Mutations in a nanobody designed against gamma-glutamylcyclotransferase

The target was gamma-glutamylcyclotransferase from a Vulcanimicrobiota bacterium.

Target sequence: MAASSAAFVDSVFVYGLLKRGFSLHHHMAQGVFAGTATVQGALCSVGQYPGLVEGAGMVRGEVYRFADIAIALEVLDEIEEYDPSNPEQSEFVRRVRPATFDADKRVVQAWCYVYNRDTKGLAPIKPGVWEQPSP

Starting nanobody, numbered sequentially like the target: EVQLVESGGGLVQAGGSLRLSCAASGRSISSYSVGWFRQAPGKERTFVARIGSIRGSTYYADSVKGRFTISRDNAKNTVYLQMNSLKPEDTAIYYCAALDIEGGIVKYAYWGQGTQVTVSS

A model of the two together, with the target as the first chain:
């Protein structure tokens, strides 16, 4: 059934501080790097980190697969400070998005943490790639 | 391995205020999401408030929303719980705890000894 197939997604797309070379990357150590990829949308600057928002552009990032996605998401929810029992209070929320691999254009469904606040006044990050080093 | 020590508890009349401190040593508190919990005699420990390490997001139990404020001061290696408009039902031992997510398991692994808060009517 659609609900059952939507519930099994073992890939995570990361575009900010969890990427290789960034300050939180070590939290991806239990995952297997699957490749660089894009998702549809735009990046905005949300202080010291990017936020993925709706948009017609492309956001570049990395896909990781996890053998135990449920455990991985518990950890990632804490890092992203997403509380599923308080989604209205959460600055970022977890959503499934199609991610297109750079190398072969294959598409997988992946968990993403998307910005959940008003985007009015946020500075865009062009060309959809977060490159600022962590302080 | 972070060590946590709570302070600031005491006896206070209903309607009063207290400020609890959770001072860390061994490691920087800035690396940890920190929660406050409380336990009344004969009852299970319950969640009060927590603050994230990266974005500083705060979450509160419904019973304390609007009355309690969690904050962090990384320069002082301390997390605070400001408790206003205290009620007798807030009487408990208050614990702070730091969240450990290493090894892919999410748990509050580092706990303080607790500080007693007693609210008289």
């Amino acid at each position: 059934m659609a609900a059952s197939s939507a519930a099994f997604v073992d890939s995570v797309f990361v575009y900010g501080l969890l990427k290789r070379g960034f300050s939180l990357h070590h939290h991806m150590a239990q995952g297997v790097f699957a490749g660089t990829a894009t998702v549809q949308g735009a990046l905005c600057s949300v202080g010291q980190y990017p936020g993925l928002v709706e948009g017609a552009g492309m956001v570049r990032g990395e896909v990781y697969r996890f053998a135990d996605i449920a455990i991985a998401l518990e950890v990632l929810d804490e890092i992203e400070e997403y509380d599923p029992s308080n989604p209205e209070q959460s600055e970022f929320v977890r959503r499934v998005r199609p991610a297109t691999f750079d190398a072969d254009k294959r598409v997988v469904q992946a968990w993403c943490y998307v910005y959940n606040r008003d985007t009015k006044g946020l500075a865009p990050i062009k060309p959809g790639v977060w490159e600022q080093p962590s302080p | 391995e972070v060590q946590l020590v709570e302070s600031g508890g005491g006896l206070v009349q209903a309607g009063g205020s207290l400020r609890l401190s959770c001072a860390a040593s061994g490691r920087s508190i800035s690396s940890y999401s920190v929660g406050w919990f409380r336990q009344a005699p004969g009852k299970e420990r319950t969640f009060v408030a927590r603050i994230g390490s990266i974005r500083g997001s705060t979450y509160y139990a419904d019973s304390v929303k609007g009355r309690f404020t969690i904050s962090r001061d990384n320069a002082k290696n301390t997390v605070y719980l400001q408790m206003n408009s205290l009620k007798p039902e807030d009487t408990a031992i208050y614990y702070c705890a730091a969240l450990d997510i290493e090894g892919g398991i999410v748990k509050y692994a580092y706990w303080g000894q607790g500080t007693q808060v007693t609210v008289s009517s």

All structures and binding effects were computed from modelled interfaces rather than measured.

Mutant 1. The starting nanobody, as the first working design, received p.Ser57Ala/p.Tyr59Arg in CDR2. Both original residues hydrogen-bonded to target Glu81, and the tyrosine also contacted target Asp83 and Ser90. With these mutations, predicted binding stayed flat. Binder Ala57 kept the backbone bond to Glu81, and Arg59 formed a salt bridge with Asp83, perhaps offsetting the lost side-chain hydrogen bonds.

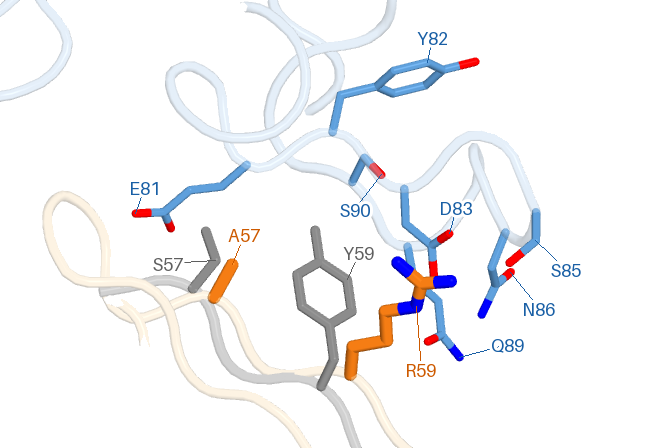
Mutations p.Ser57Ala/p.Tyr59Arg near target Glu81, Asp83 and Ser90, with old side chains gray, new ones orange and target residues blue. In every panel, a dashed line is a polar contact in that particular model; the text counts only contacts that most of the models share.

Mutant 2. The pair p.Tyr59Ser/p.Leu99Arg replaced the same tyrosine and a CDR3 leucine resting against target Glu78. The modelled interaction was undermined. Binder Ser59 only grazed target Asp83 and Asn86, while Arg99 took over the salt bridge to Glu78 from binder Arg50. The exchange of ion pairs may have left the tyrosine's lost contacts uncompensated.

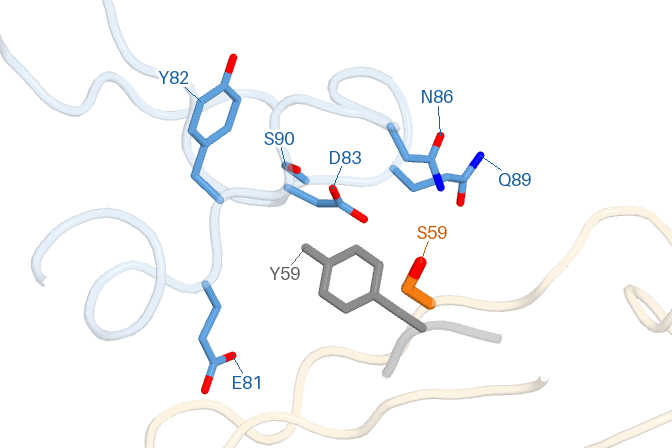
Mutation p.Tyr59Ser near target Glu81, Asp83 and Asn86.

Mutant 3. In p.Ser57Thr/p.Val106Gly, the serine had bonded to target Glu81 and the CDR3 valine had touched helical target residues Glu74, Val75 and Glu78. Predicted affinity was retained. Threonine, also bearing a hydroxyl, preserved the serine's bonds. Glycine made no lasting contact, but added contacts from binder Tyr59 to target Asp83, Gln89 and Ser90 may have compensated.

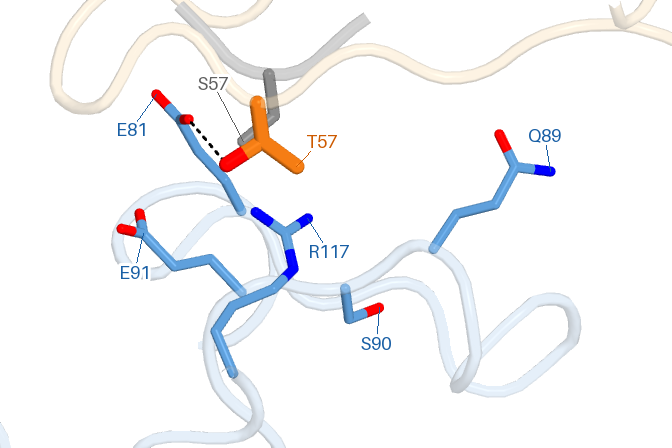
Mutation p.Ser57Thr near target Glu81 and Ser90.

Mutant 4. The mutations p.Leu99Lys/p.Glu102Ser replaced the leucine beside target Glu78 and a CDR3 glutamate without a steady partner. Binding was expected to be comparable. Binder Lys99 paired with Glu78 in place of Arg50, and Ser102 remained unengaged. This tolerated exchange suggested, without proving, that p.Tyr59Ser had been the liability in mutant 2.

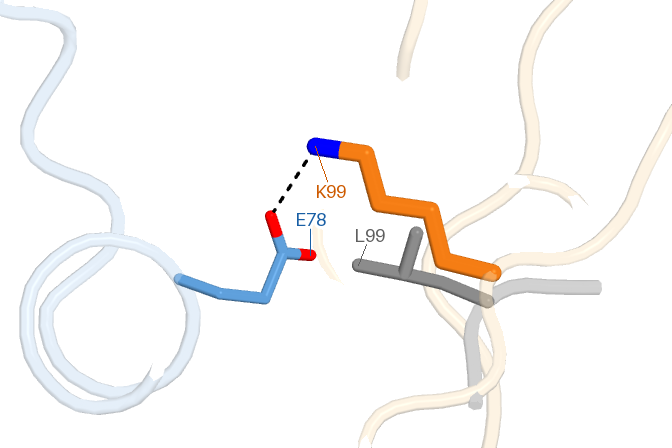
Mutation p.Leu99Lys beside target Glu78.

Mutant 5. Before p.Ile54Pro/p.Gly104Pro, the CDR2 isoleucine lay against target Leu24 and Ile79, its backbone bonded to Glu81, while the CDR3 glycine skimmed target Ile71 and Val75. The pair greatly weakened predicted binding. No reliable complex emerged, leaving the cause uncertain, although proline restricts loop shape and cannot donate a backbone hydrogen bond.

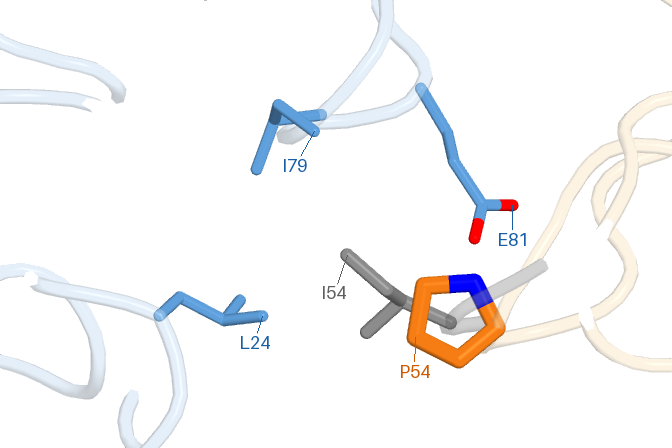
Mutation p.Ile54Pro near target Leu24, Ile79 and Glu81.

Mutant 6. The pair p.Ile54Phe/p.Gly104Ser altered the same isoleucine, beside target Leu24 and Ile79, and the same glycine, near target Ile71 and Val75. When it was applied, computed binding fell sharply. Again the nanobody could not be placed with confidence. The aromatic ring may have been too bulky, or CDR3 may have needed glycine's flexibility.

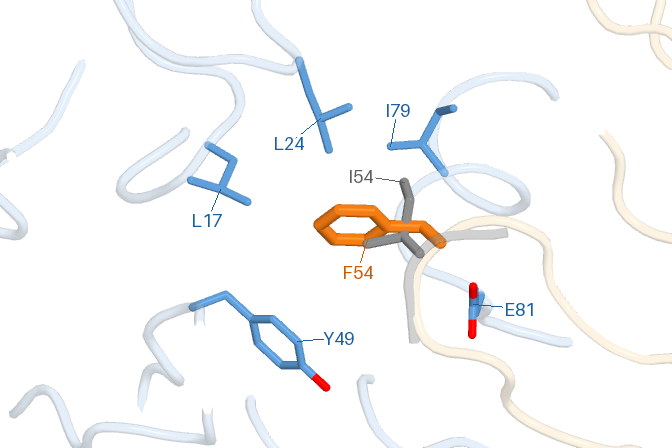
Mutation p.Ile54Phe near target Leu17, Leu24, Tyr49 and Ile79.

Mutant 7. The mutations p.Ser57Gly/p.Tyr59Arg removed the serine hydroxyl bonded to target Glu81 and the ring lying on target Asp83. The predicted interaction was undisturbed. Binder Gly57 kept its backbone bond to Glu81, although Ser53 lost its own, and Arg59 again paired with Asp83. As in mutant 1, charge attraction plausibly balanced the losses.

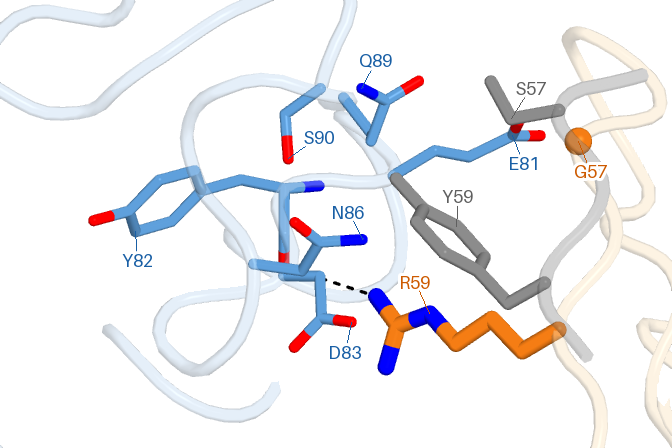
Mutations p.Ser57Gly/p.Tyr59Arg near target Glu81 and Asp83.

Mutant 8. In p.Tyr59Arg/p.Ile101Leu, the tyrosine had contacted target Glu81, Asp83 and Ser90, and the CDR3 isoleucine target His27, Val75 and Ile79. Predicted affinity improved, and this became the working design. Binder Arg59 paired with Asp83 and bonded to the backbone of target Tyr82, while Leu101 settled against target Val75, Glu78 and Ile79. Binder Ile54 exchanged its contact with target Ile79 for one with Tyr49. The gain could reflect leucine's fit, the salt bridge with binder Ser57 left intact, or both.

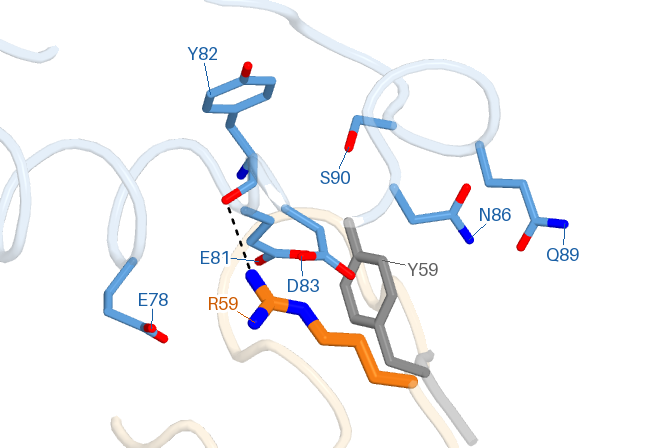
Mutation p.Tyr59Arg near target Tyr82 and Asp83.

Mutant 9. The pair p.Gly56Ala/p.Gly104Leu replaced one glycine whose backbone bonded to target Glu81 and another that brushed target Gln30, Ile71 and Val75. Binding was expected to be poorer than in the new working design. Binder Ala56 lost the bond, and Leu104 scarcely reached Ile71. Either loop may have relied on a conformation easiest for glycine.

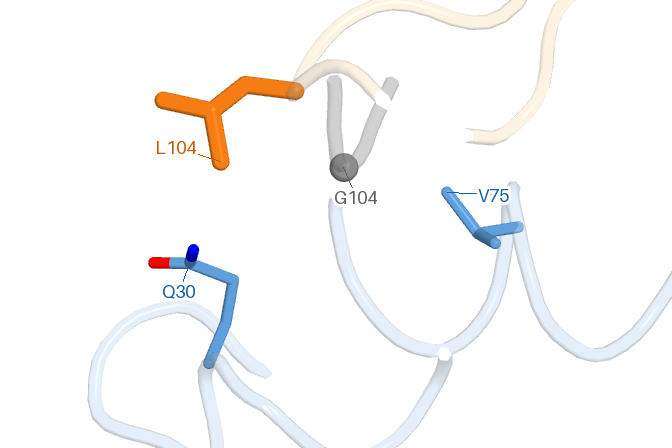
Mutation p.Gly104Leu near target Gln30 and Val75.

Mutant 10. The mutations p.Arg59Tyr/p.Ile105Thr reverted the arginine paired with target Asp83 and replaced a CDR3 isoleucine lightly touching target Ile71 and Val75. Together they weakened modelled binding. The tyrosine contacted target Glu81 and Asp83 without a salt bridge, while the threonine stayed peripheral. This supported a contribution from binder Arg59 without isolating it.

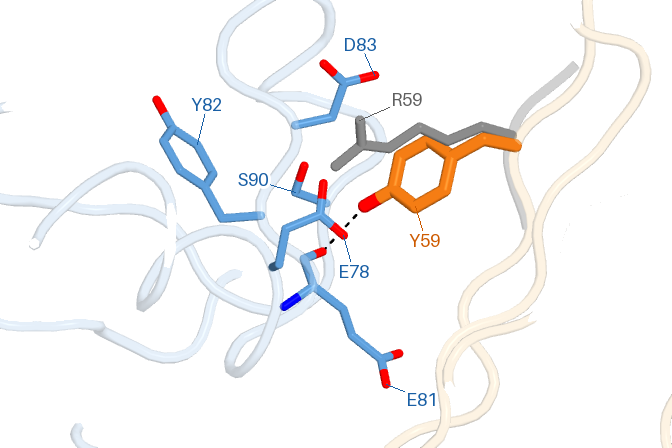
Mutation p.Arg59Tyr near target Glu81, Tyr82 and Asp83.

Mutant 11. The mutation p.Glu102Leu removed a glutamate that, in the current working design, hydrogen-bonded to target His26. With this change, predicted binding stayed level. Leucine rested against the same histidine, apparently trading a polar contact for a nonpolar one of similar value.

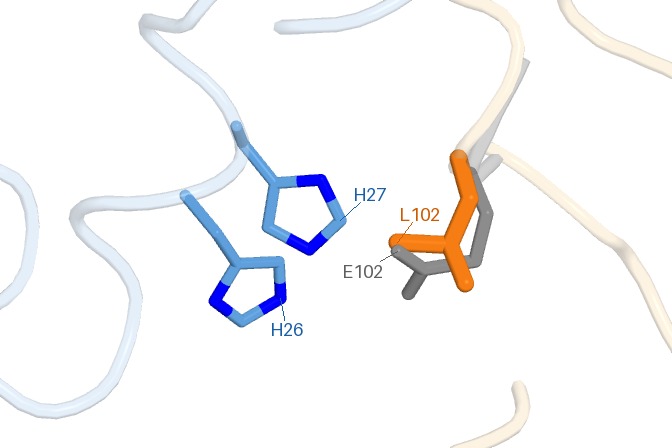
Mutation p.Glu102Leu near target His26 and His27.

Mutant 12. In p.Leu99Pro, the original side chain had leaned on target Glu78. The modelled interaction was severely undermined. Proline hardly reached that residue, although binder Ser33 gained a hydrogen bond to it. Lost packing and a constrained backbone near the base of CDR3 were plausible causes.

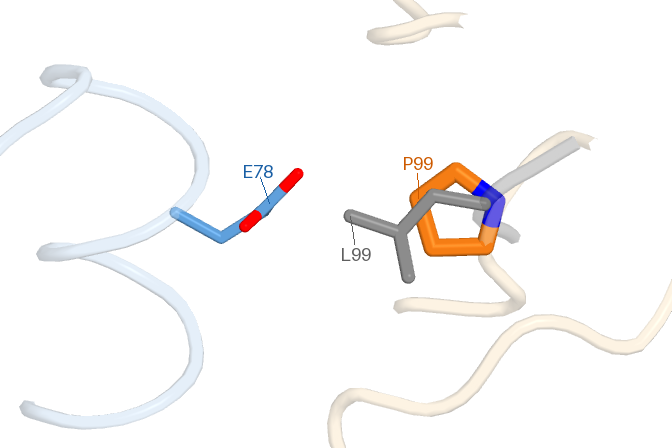
Mutation p.Leu99Pro beside target Glu78.

Mutant 13. The mutation p.Ser57Pro replaced a serine holding target Glu81 through both backbone and side chain. Predicted affinity was greatly diminished. Proline still touched Glu81 but made neither bond, and binder Gly56 lost its bond too. Because alanine, threonine and glycine had all kept the backbone bond in tolerated mutants, the backbone NH probably mattered more than the hydroxyl.

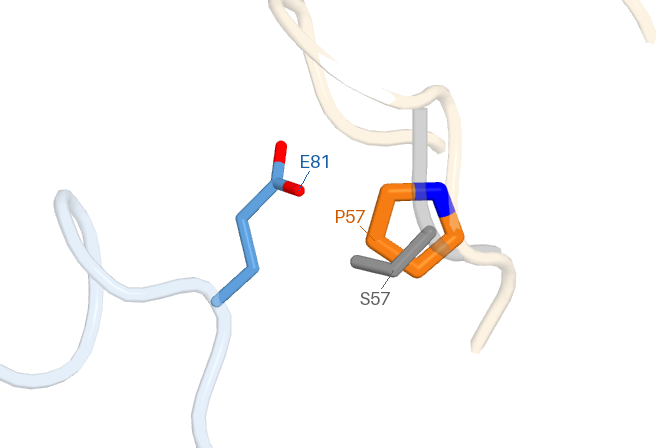
Mutation p.Ser57Pro beside target Glu81.

Mutant 14. The mutation p.Gly52Glu changed a CDR2 glycine in marginal contact with target Glu81. Binding was expected to be far poorer. The new carboxylate sat close to Glu81, and binder Ser53 and Gly56 lost their backbone bonds to that residue. Repulsion and crowding likely outweighed a new salt bridge from binder Arg55 to target Glu91.

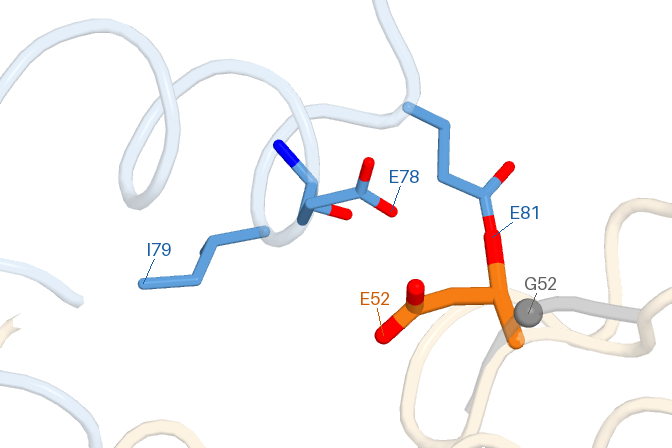
Mutation p.Gly52Glu near target Glu78, Ile79 and Glu81.

Mutant 15. In p.Arg50His, the CDR2 arginine had formed a salt bridge with target Glu78. The mutation left predicted binding essentially as it was. Histidine hydrogen-bonded to Glu78, and binder Arg59 switched its salt bridge from target Asp83 to Glu78, which may have cushioned the loss.

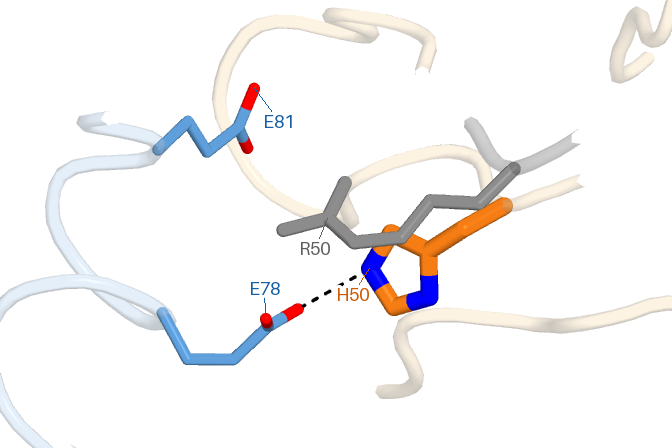
Mutation p.Arg50His near target Glu78 and Glu81.

Mutant 16. The pair p.Gly56Asn/p.Leu99His replaced the glycine bonded to target Glu81 and the leucine against target Glu78. When both were applied, computed binding dropped steeply. No dependable binding arrangement was available to explain this. Both mutants lacking binder Gly56 had fared worse, suggesting a need for glycine, but each carried a second mutation.

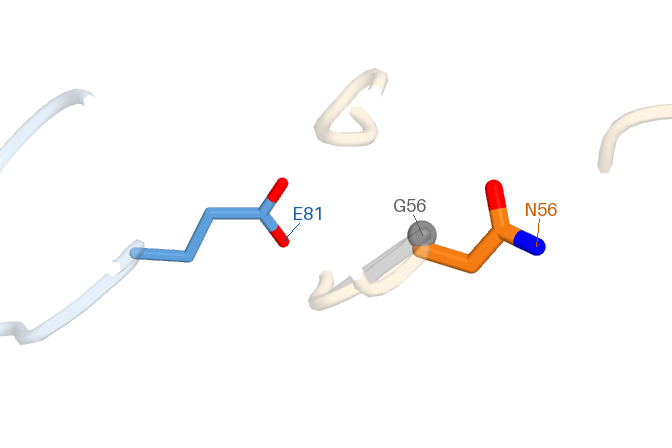
Mutation p.Gly56Asn beside target Glu81.

Mutant 17. The mutation p.Ile54Leu changed the residue that touched target Leu24 and Tyr49 and bonded through its backbone to Glu81. The predicted interaction was reinforced, and this became the working design. Leucine kept the same partners, while binder Arg55 gained contact with target Glu91. The contacts explained little, though moving the side-chain branch away from the backbone may have eased the loop's fit.

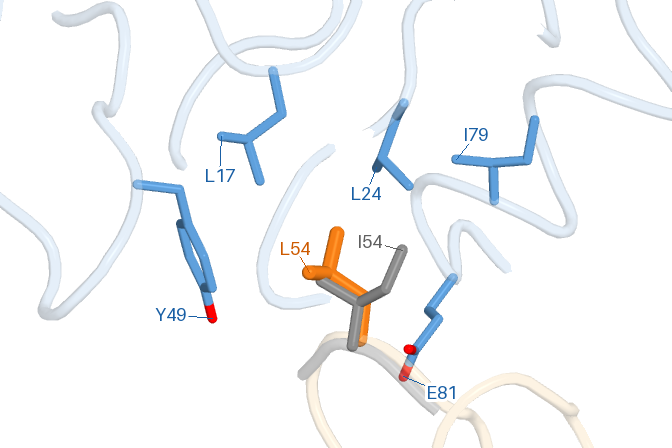
Mutation p.Ile54Leu near target Leu24, Tyr49 and Glu81.

The best design carried p.Ile54Leu/p.Tyr59Arg/p.Ile101Leu. It was predicted to bind far better than the starting nanobody, with moderate confidence in its modelled interface.

Final sequence: EVQLVESGGGLVQAGGSLRLSCAASGRSISSYSVGWFRQAPGKERTFVARIGSLRGSTRYADSVKGRFTISRDNAKNTVYLQMNSLKPEDTAIYYCAALDLEGGIVKYAYWGQGTQVTVSS

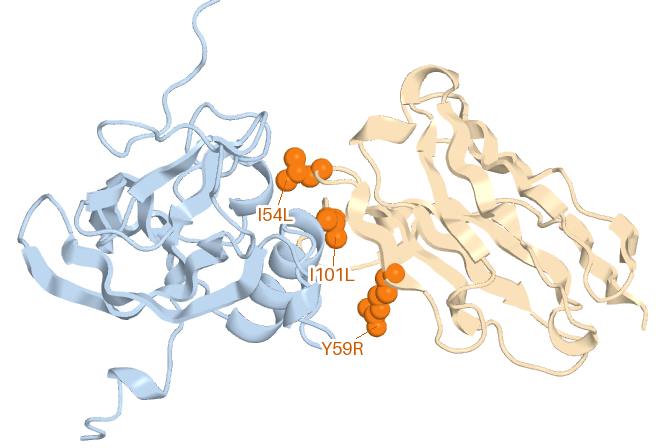
The final complex, with the target pale blue, the binder pale orange and side chains differing from the start as orange spheres.

Overall, the predictions favored a CDR2 loop that held target Glu81 through backbone hydrogen bonds from binder residues 53 to 57, with glycine at 52 and 56 and a small residue at 57. Around it, binder Arg50, Arg55 and Arg59 complemented the acidic target residues Glu78, Glu80 and Asp83, respectively, although histidine also served at 50. Medium-sized aliphatic side chains supplied packing: leucine at 54 against target Leu24 and Tyr49, and leucines at 99 and 101 along the target helix bearing Val75, Glu78 and Ile79. Binder positions 102 and 106 were more permissive. The predictions disfavored proline at 57 or 99 and glutamate at 52. Less certainly, because the evidence came from paired mutations, they also disfavored proline or phenylalanine at 54, serine at 59, and replacing glycine at 56 or 104.